# Design review: a nanobody against the cellobiose-specific PTS IIA component

The target is the cellobiose-specific IIA component of a Mycoplasmatota PTS system.

Target sequence: MAKTWNFEEISFTIIAFAGEAKGHAMGAINAAKNGRFEEAENLIEEAEKSILTAEKTHMDIVSAEAGGEKITFPILFIHAEDQLLTTQTIILLAKEFIDVYKKIGK

Starting nanobody, numbered sequentially: EVQLVESGGGVVQPGRSLRLSCAASGFDFSDYVYHWVRQAPGKGLEWIGNINRKGNTYYNPSLKSLVTISRDDSTNTLYLQMNSLRAEDTAIYYCARFDPDEDPKIYWGKGTLVTVSS

Predicted structure:
């Protein structure tokens, strides 16, 4: 029996986890700007935990399609994927900003 | 039964402020992280921000300074304050309860409609 995907629930879940990660990454930059580097590193760790959950949710669908299941992707899910990918980039850049603030003594 | 009920939506004029509420029941409100998400007509879901168990808030950078999230653990209520509303803020606003260690990890309400119209 083919698995039924609730893309509205899946998309909301991805958006929420990616959003949490984005918030933590932006918070990490702010902490580093103000010299709170231990807090900044902790916030990056939290961001990475949240993005991992969003990535796992996304991967479950990718794995089903690679296994031969035919899946029609609604625009809502494509938007959720865009938020996941842009958040991954924000986390990467947040780590770079922390390094910059450490080097300039902030 | 886990329930999240948004309220406070309606028609408002541009430039006004509006506070949305999310009443929670069926669980220990203090144990969770809460999110606000919105969906404008014909668009995808947009994350607004969240508030953690300690009361720390994190926001979508595109909305920072326009919104404020707060929680009142004594009344089991989550709030979204929105300022300087614009037509593009017209959307259905959802609150959500989040815990990465649970299944399901997220519960959301049915939403409340905000229409910003002159």
């Amino acid at each position: 029996m083919a698995k039924t995907w609730n893309f509205e629930e899946i998309s909301f879940t991805i958006i929420a986890f990616a959003g949490e990660a984005k918030g933590h990454a932006m918070g990490a930059i702010n902490a580093a700007k103000n010299g709170r580097f231990e807090e900044a590193e902790n916030l990056i760790e939290e961001a990475e935990k949240s993005i991992l959950t969003a990535e796992k949710t996304h991967m479950d669908i990718v794995s089903a399609e690679a296994g031969g299941e035919k899946i029609t992707f609604p625009i809502l899910f494509i938007h959720a994927e865009d938020q996941l990918l842009t958040t991954q980039t924000i986390i990467l850049l947040a780590k770079e900003f922390i390094d910059v603030y450490k080097k300039i003594g902030k | 039964e886990v329930q999240l009920v948004e309220s406070g939506g309606g028609v408002v004029q541009p430039g006004r402020s509006l506070r949305l509420s999310c009443a929670a029941s069926g669980f220990d409100f203090s144990d969770y992280v809460y999110h606000w998400v919105r969906q404008a007509p014909g668009k995808g879901l947009e994350w607004i921000g969240n508030i953690n168990r300690k009361g720390n808030t994190y926001y979508n950078p595109s909305l920072k300074s326009l919104v404020t999230i707060s929680r009142d653990d004594s009344t089991n209520t989550l709030y979204l304050q929105m300022n300087s509303l614009r037509a593009e803020d017209t959307a259905i606003y959802y609150c959500a309860r989040f815990d990465p260690d649970e299944d399901p990890k997220i519960y959301w309400g049915k939403g409340t409609l905000v229409t910003v119209s002159s």

All structures and binding effects here are model predictions, and experiments might show something different.

## Ser58, Leu96 and Arg106

The binder takes serine in place of Tyr58, leucine in place of Ala96 and arginine in place of Ile106. Tyr58 rests on target Gly23, Glu20's downstream neighbour His24, and Leu43, while the other two meet target Phe12. Predicted affinity falls sharply against the starting design, which remains the reference. No reliable pose emerges; added bulk and charge may suit Phe12 poorly.

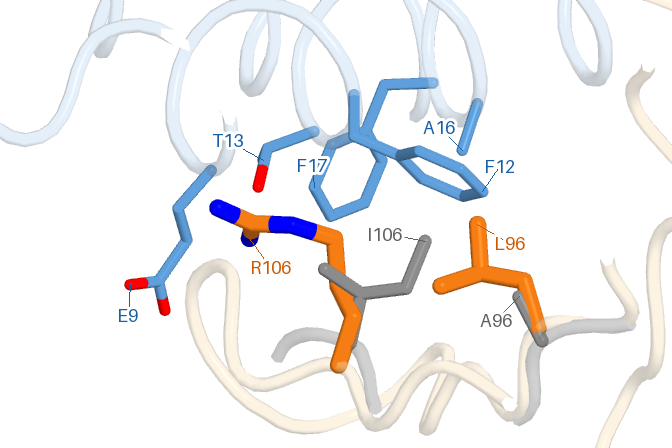
Binder Arg106 and Leu96 on the reference pose near target Phe12 and Thr13, with old side chains gray, new ones orange and target residues blue. In every panel, a dashed line is a polar contact in that particular model; the text goes by what most predictions agree on, which may be fewer bonds.

## Phe58 and Tyr104

This variant has phenylalanine in place of Tyr58, beside target His24, and tyrosine in place of Pro104, which grazes target Glu9. Computed binding goes down. The new contacts are uncertain, and either the missing hydroxyl or a looser CDR3 loop could be responsible.

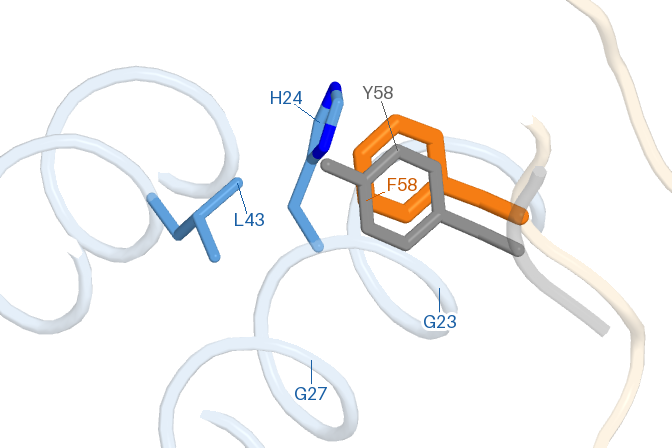
Phenylalanine in place of binder Tyr58, near target His24 and Leu43.

## Tyr35 and Arg105

Tyrosine in place of His35 alters a contact with target Ala16 and Glu20, and arginine in place of Lys105 alters one with target Phe17 and Thr53. Predicted affinity falls steeply. The binder cannot be placed with confidence, though tyrosine may be too large to sit against the helix.

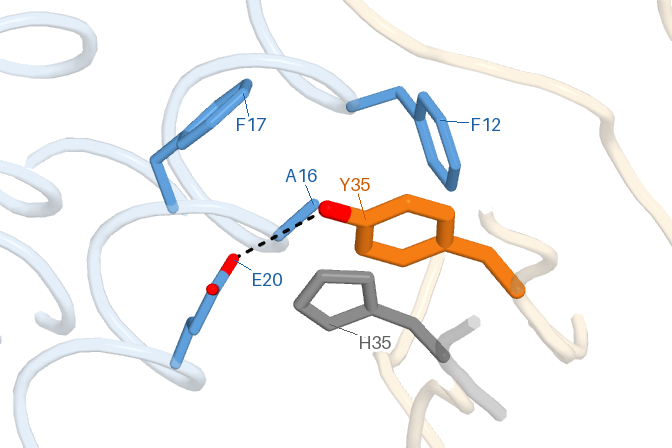
Tyrosine in place of binder His35, near target Ala16 and Glu20.

## Ile33, Ser96 and Asp104

The changes are isoleucine in place of Val33, serine in place of Ala96 and aspartate in place of Pro104. Ala96 lies against target Phe12, while Val33 and Pro104 only brush target Glu20 and Glu9, respectively. Computed binding goes far down, leaving no dependable pose. Repulsion between the aspartate and Glu9 is one possible cause.

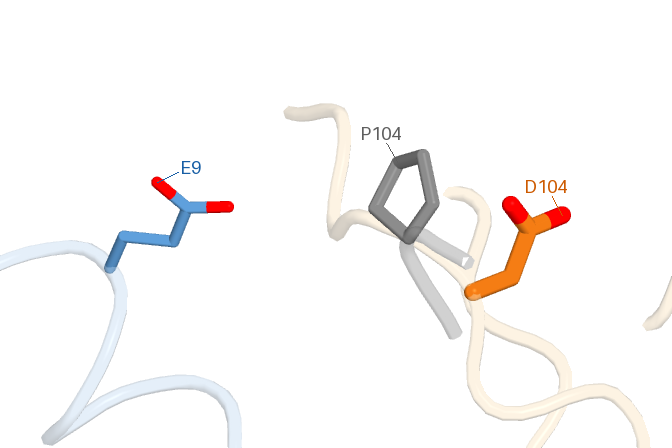
Aspartate in place of binder Pro104, near target Glu9.

## Asp50 and Trp58

CDR2 receives aspartate in place of Asn50, which skims target Glu20, and tryptophan in place of Tyr58, which covers target Gly23. The result is a large fall in predicted affinity. The geometry is unresolved, but an acid near Glu20 is plausibly unfavorable.

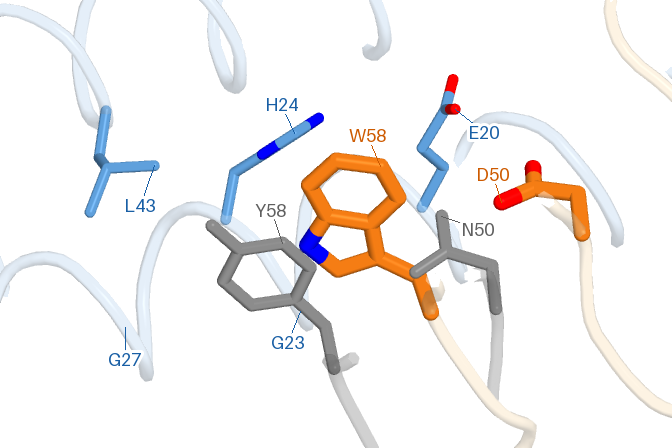
Binder Trp58 and Asp50 near target Glu20, Gly23 and His24.

## Val35 and His106

Valine in place of His35, by target Ala16 and Glu20, accompanies histidine in place of Ile106, by target Phe12 and Thr13. Computed binding goes down heavily. With no trustworthy pose, the loss of a polar partner for Glu20 is only a suggestion.

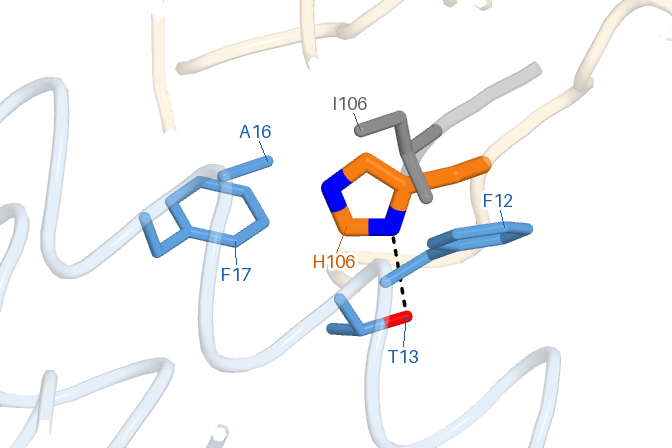
Histidine in place of binder Ile106, near target Phe12 and Thr13.

## Met35 and Ala105

Here the binder has methionine in place of His35, next to target Glu20, and alanine in place of Lys105, which lies along target Phe17 and Thr53. Predicted affinity falls far below the reference. The contacts cannot be assigned, although methionine lacks histidine's polar ring and alanine probably covers less of Phe17.

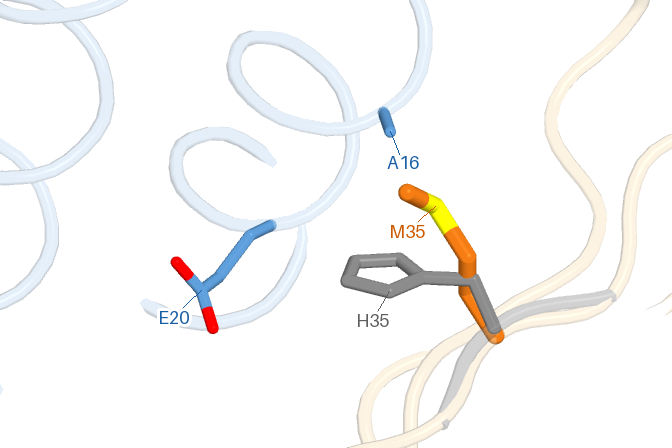
Binder Met35 on the reference pose, near target Ala16 and Glu20.

## Asp98 and Glu105

CDR3 takes aspartate in place of Phe98 and glutamate in place of Lys105. Both old residues contact target Phe17, and Phe98 also meets target Glu20. Computed binding goes down sharply, and the pose is uncertain. Acids would likely be poor company for an aromatic ring and another acid.

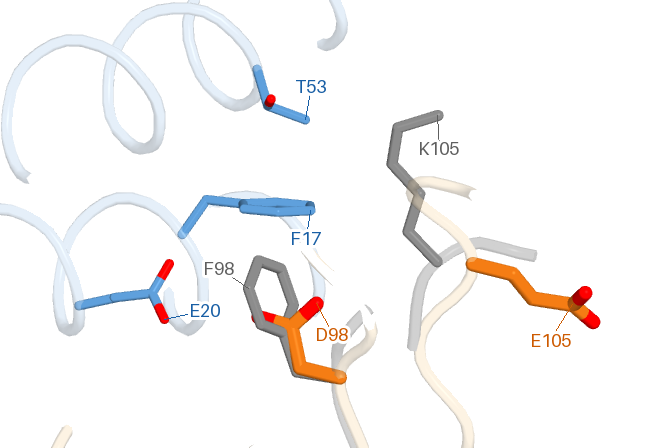
Binder Glu105 and Asp98 on the reference pose, near target Phe17, Glu20 and Thr53.

## Trp58, Ser96 and Tyr106

This variant combines tryptophan in place of Tyr58, at target Gly23 and His24, with serine in place of Ala96 and tyrosine in place of Ile106, both at target Phe12. Predicted affinity falls a long way. No convincing arrangement is found; the larger rings may crowd the helix.

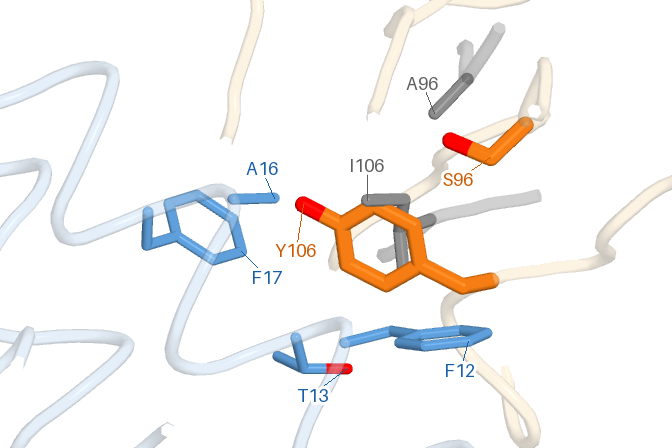
Binder Tyr106 and Ser96 near target Phe12 and Thr13.

## Arg35, Gln58 and Met106

The binder carries arginine in place of His35, glutamine in place of Tyr58 and methionine in place of Ile106. The old residues' target partners include Glu20, His24 and Phe12, respectively. Computed binding goes down markedly, without a settled pose. Flexible chains may fit less snugly than those they replace.

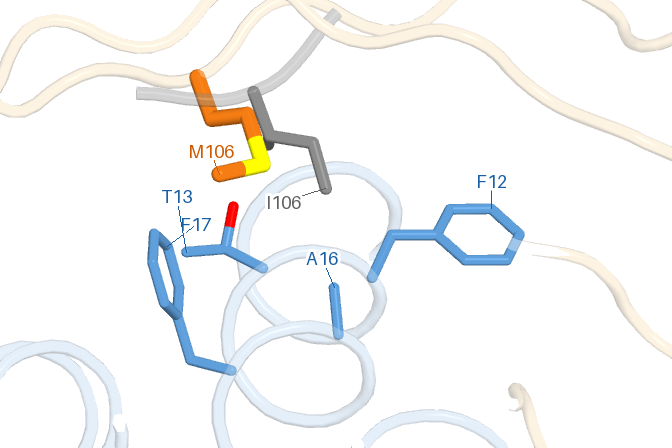
Methionine in place of binder Ile106, near target Phe12 and Thr13.

## Asp98 and Phe100

Aspartate in place of Phe98, against target Phe17 and Glu20, is paired with phenylalanine in place of Pro100, which just reaches Phe17. Predicted affinity falls greatly. Placement is again unreliable, but both variants with Asp98 are consistent with a penalty for an acid near Glu20.

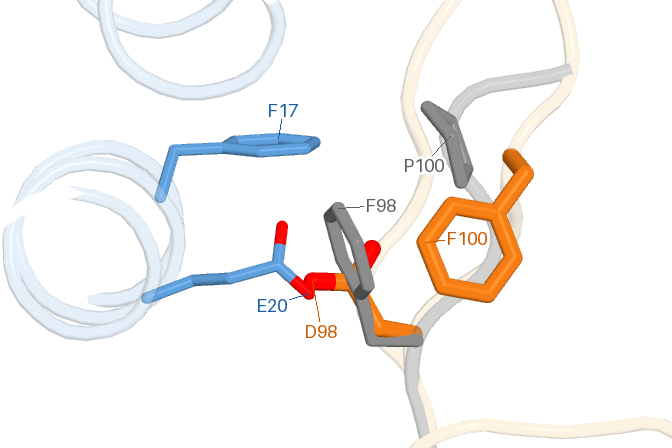
Binder Phe100 and Asp98 on the reference pose, near target Phe17 and Glu20.

## Ala58 and Val106

Alanine in place of Tyr58 shortens the side chain at target Gly23, His24 and Leu43, and valine in place of Ile106 shortens that at target Phe12 and Thr13. Computed binding goes far down. No firm contacts are available, so reduced packing is an inference.

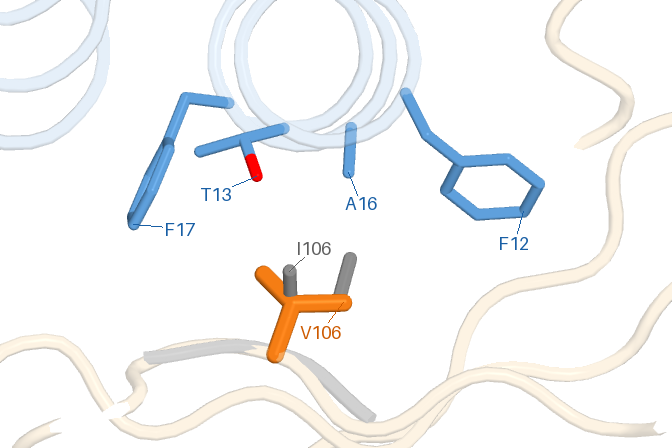
Binder Val106 on the reference pose, near target Phe12 and Thr13.

## Ala33 and Leu98

The changes are alanine in place of Val33, which brushes target Glu20, and leucine in place of Phe98, which rests on target Phe17 and Glu20. Predicted affinity rises sharply, and this variant becomes the reference.

Binder Leu98 sits against target Ala16 and Phe17, while Ala33 makes no lasting contact. Binder Pro104 takes over from Lys105 at target Phe17 and Thr53. Smaller nonpolar side chains may let CDR3 settle better against the helix, though neither change can be credited alone.

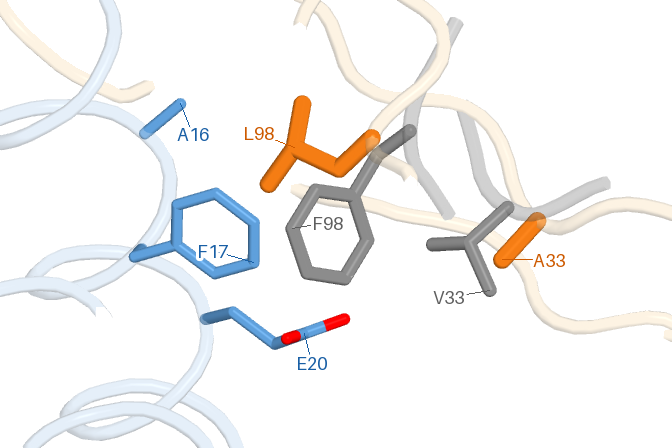
Binder Leu98 and Ala33 near target Ala16, Phe17 and Glu20.

## Ser100 and Pro103

CDR3 receives serine in place of Pro100, now lying against target Phe17, and proline in place of Asp103, which has no consistent target partner. Computed binding goes up, and both changes join the reference.

Ser100 only grazes Phe17 and Pro103 gains no steady contact, so the contacts do not explain the gain. Moving the proline may favor a more suitable loop shape.

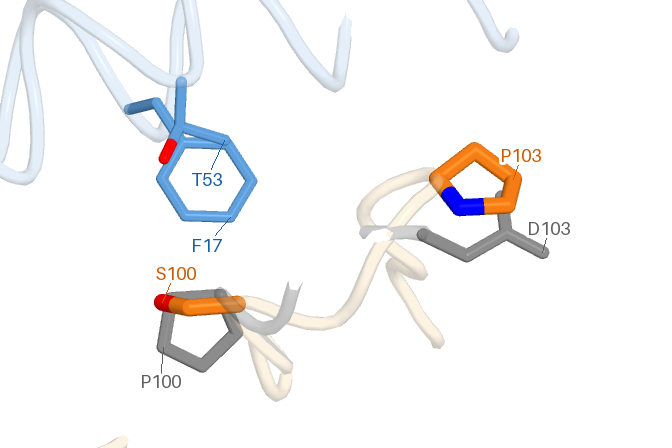
Binder Ser100 and Pro103 with target Phe17 and Thr53.

## Arg58, Ala102 and Ile104

This variant has arginine in place of Tyr58, alanine in place of Glu102 and isoleucine in place of Pro104. Tyr58 still covers target Gly23, Glu102 forms a salt bridge with target Lys56, and Pro104 meets target Thr13, Phe17 and Thr53. Predicted affinity falls steeply, and the reference stands. The pose is doubtful, but alanine cannot keep the salt bridge, and losing either ring may disturb packing.

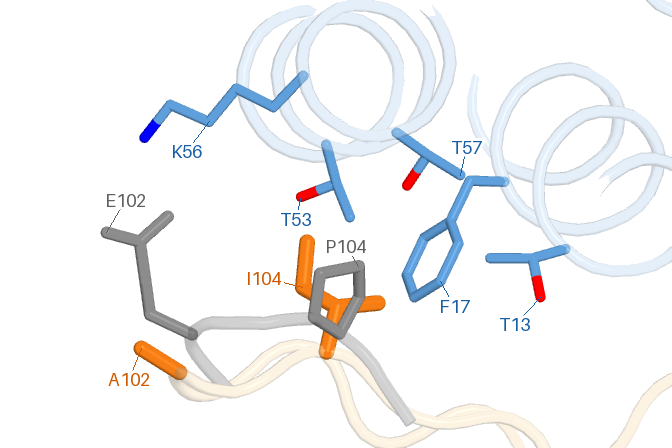
Binder Ile104 and Ala102 on the reference pose, near target Phe17, Thr53 and Lys56.

## Gly52, Tyr54 and Asp55

CDR2 takes glycine in place of Asn52, tyrosine in place of Lys54 and aspartate in place of Gly55. None of the old residues touches the target consistently. Computed binding goes up, making this the reference.

The pose shifts. Binder Tyr54 lies against target Glu39 and Leu43 and hydrogen-bonds to Asn42, while Gly52 skims target His24 and Asp55 has no regular partner. Binder Arg53 gains a salt bridge with target Glu46, Ala33 reaches target Glu20, and Trp47 reaches target Phe12. Binder Leu45 leaves target Ser11, Ile15 and Leu76. The new CDR2 contacts probably outweigh that loss, although the three changes cannot be separated.

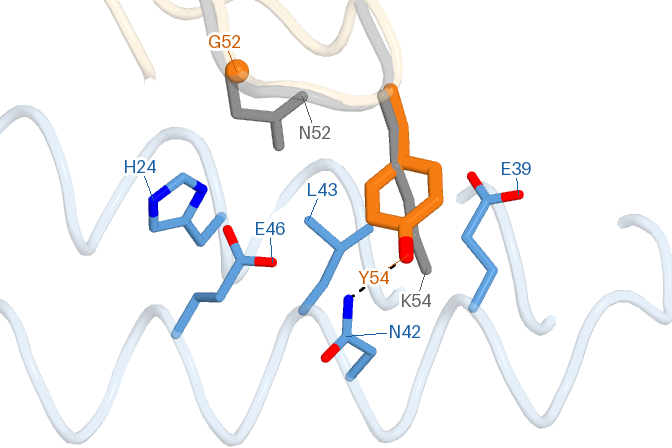
Binder Tyr54 and Gly52 near target His24, Glu39, Asn42 and Leu43, with the old binder laid onto the new pose.

## Lys53 and Pro98

The binder has lysine in place of Arg53, the partner of target Glu46, and proline in place of Leu98, which contacts target Ala16, Phe17 and Glu20. Predicted affinity falls heavily, so neither change is kept.

Lys53 lacks the salt bridge and merely brushes target His24, and Pro98 keeps Ala16 and Phe17 but loses Glu20. Binder His35 shifts its packing from Glu20 to Ala16, and Ile106 gains target Thr13. Binder Leu45 and Trp47 lose target Phe12 and Gly19, respectively. Lysine's shorter reach and proline's backbone constraint could each contribute.

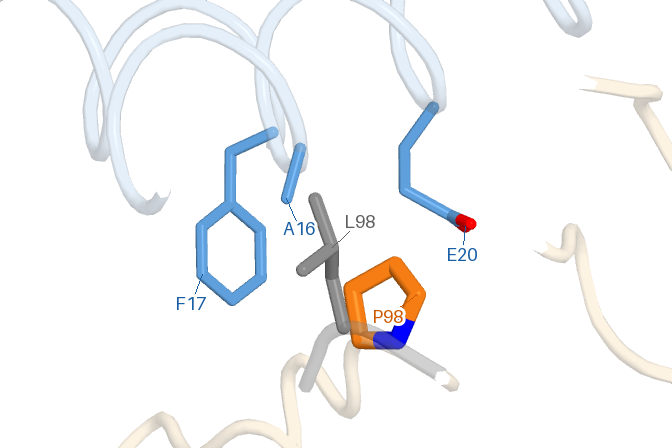
Binder Pro98 near target Ala16, Phe17 and Glu20, with the old binder laid onto the new pose.

## His50, Trp53 and Asn100

The changes are histidine in place of Asn50, tryptophan in place of Arg53 and asparagine in place of Ser100. Asn50 lightly touches target Gly19, Glu20 and Gly23, and Arg53 pairs with target Glu46. Ser100 now rests on target Lys49 and hydrogen-bonds to Thr53. Computed binding goes far down, and the reference stays. No credible pose results, but tryptophan cannot form the salt bridge, and the other two side chains may crowd their sites.

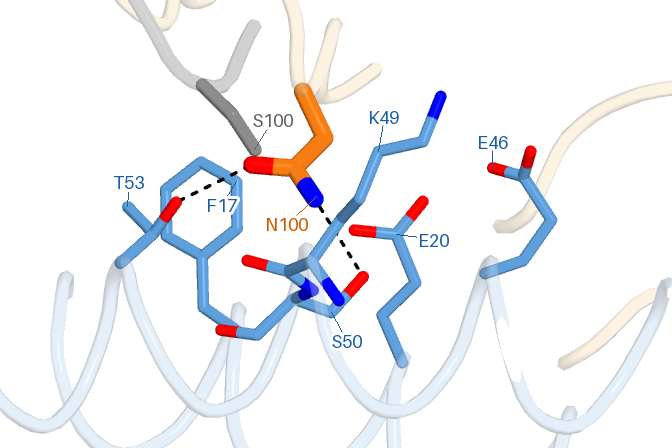
Asparagine in place of binder Ser100, near target Lys49 and Thr53.

## Ala33, Gly52, Tyr54, Asp55, Leu98, Ser100 and Pro103 together

The best design overall carries these seven changes. Its predicted affinity is far above that of the start, and its interface is modelled with confidence.

Final sequence: EVQLVESGGGVVQPGRSLRLSCAASGFDFSDYAYHWVRQAPGKGLEWIGNIGRYDNTYYNPSLKSLVTISRDDSTNTLYLQMNSLRAEDTAIYYCARLDSDEPPKIYWGKGTLVTVSS

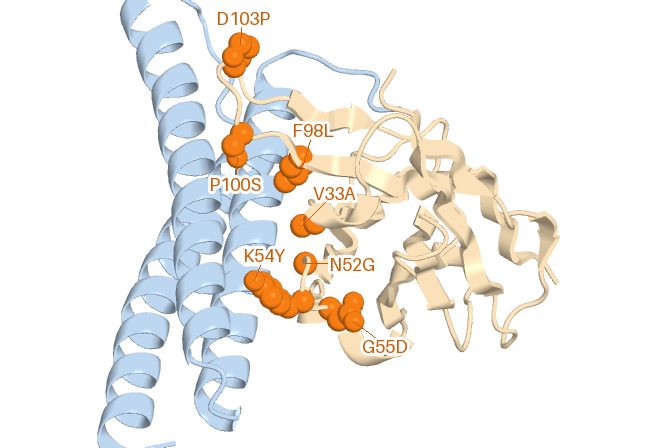
The whole complex, with the target pale blue, the binder pale orange and the side chains that differ from the start as orange spheres.

The predictions favor nonpolar cover for target Phe12, Ala16 and Phe17. Binder Val37, Leu45, Trp47 and Trp108, none of them varied, surround Phe12, while Leu98 and Pro104 cover Phe17. At binder position 98, leucine alongside Ala33 fares better than the original phenylalanine with valine.

Around that patch, the models favor matched polar partners: binder His35 for target Glu20, Asn56 for target His24 and the Gly23 backbone, Arg53 for target Glu46, Ser100 for target Thr53, and Glu102 for target Lys56. Tyrosines extend the interface, with binder Tyr54 at target Glu39, Asn42 and Leu43, and binder Tyr58 now at target Lys22, Gly23 and Met26.

The predictions disfavor variants with aspartate or proline at binder position 98, and those that give up either salt bridge. Every variant replacing binder His35, Tyr58, Pro104 or Ile106 also loses computed binding. Those changes always come with others, so keeping these residues is a sensible default rather than a demonstrated requirement.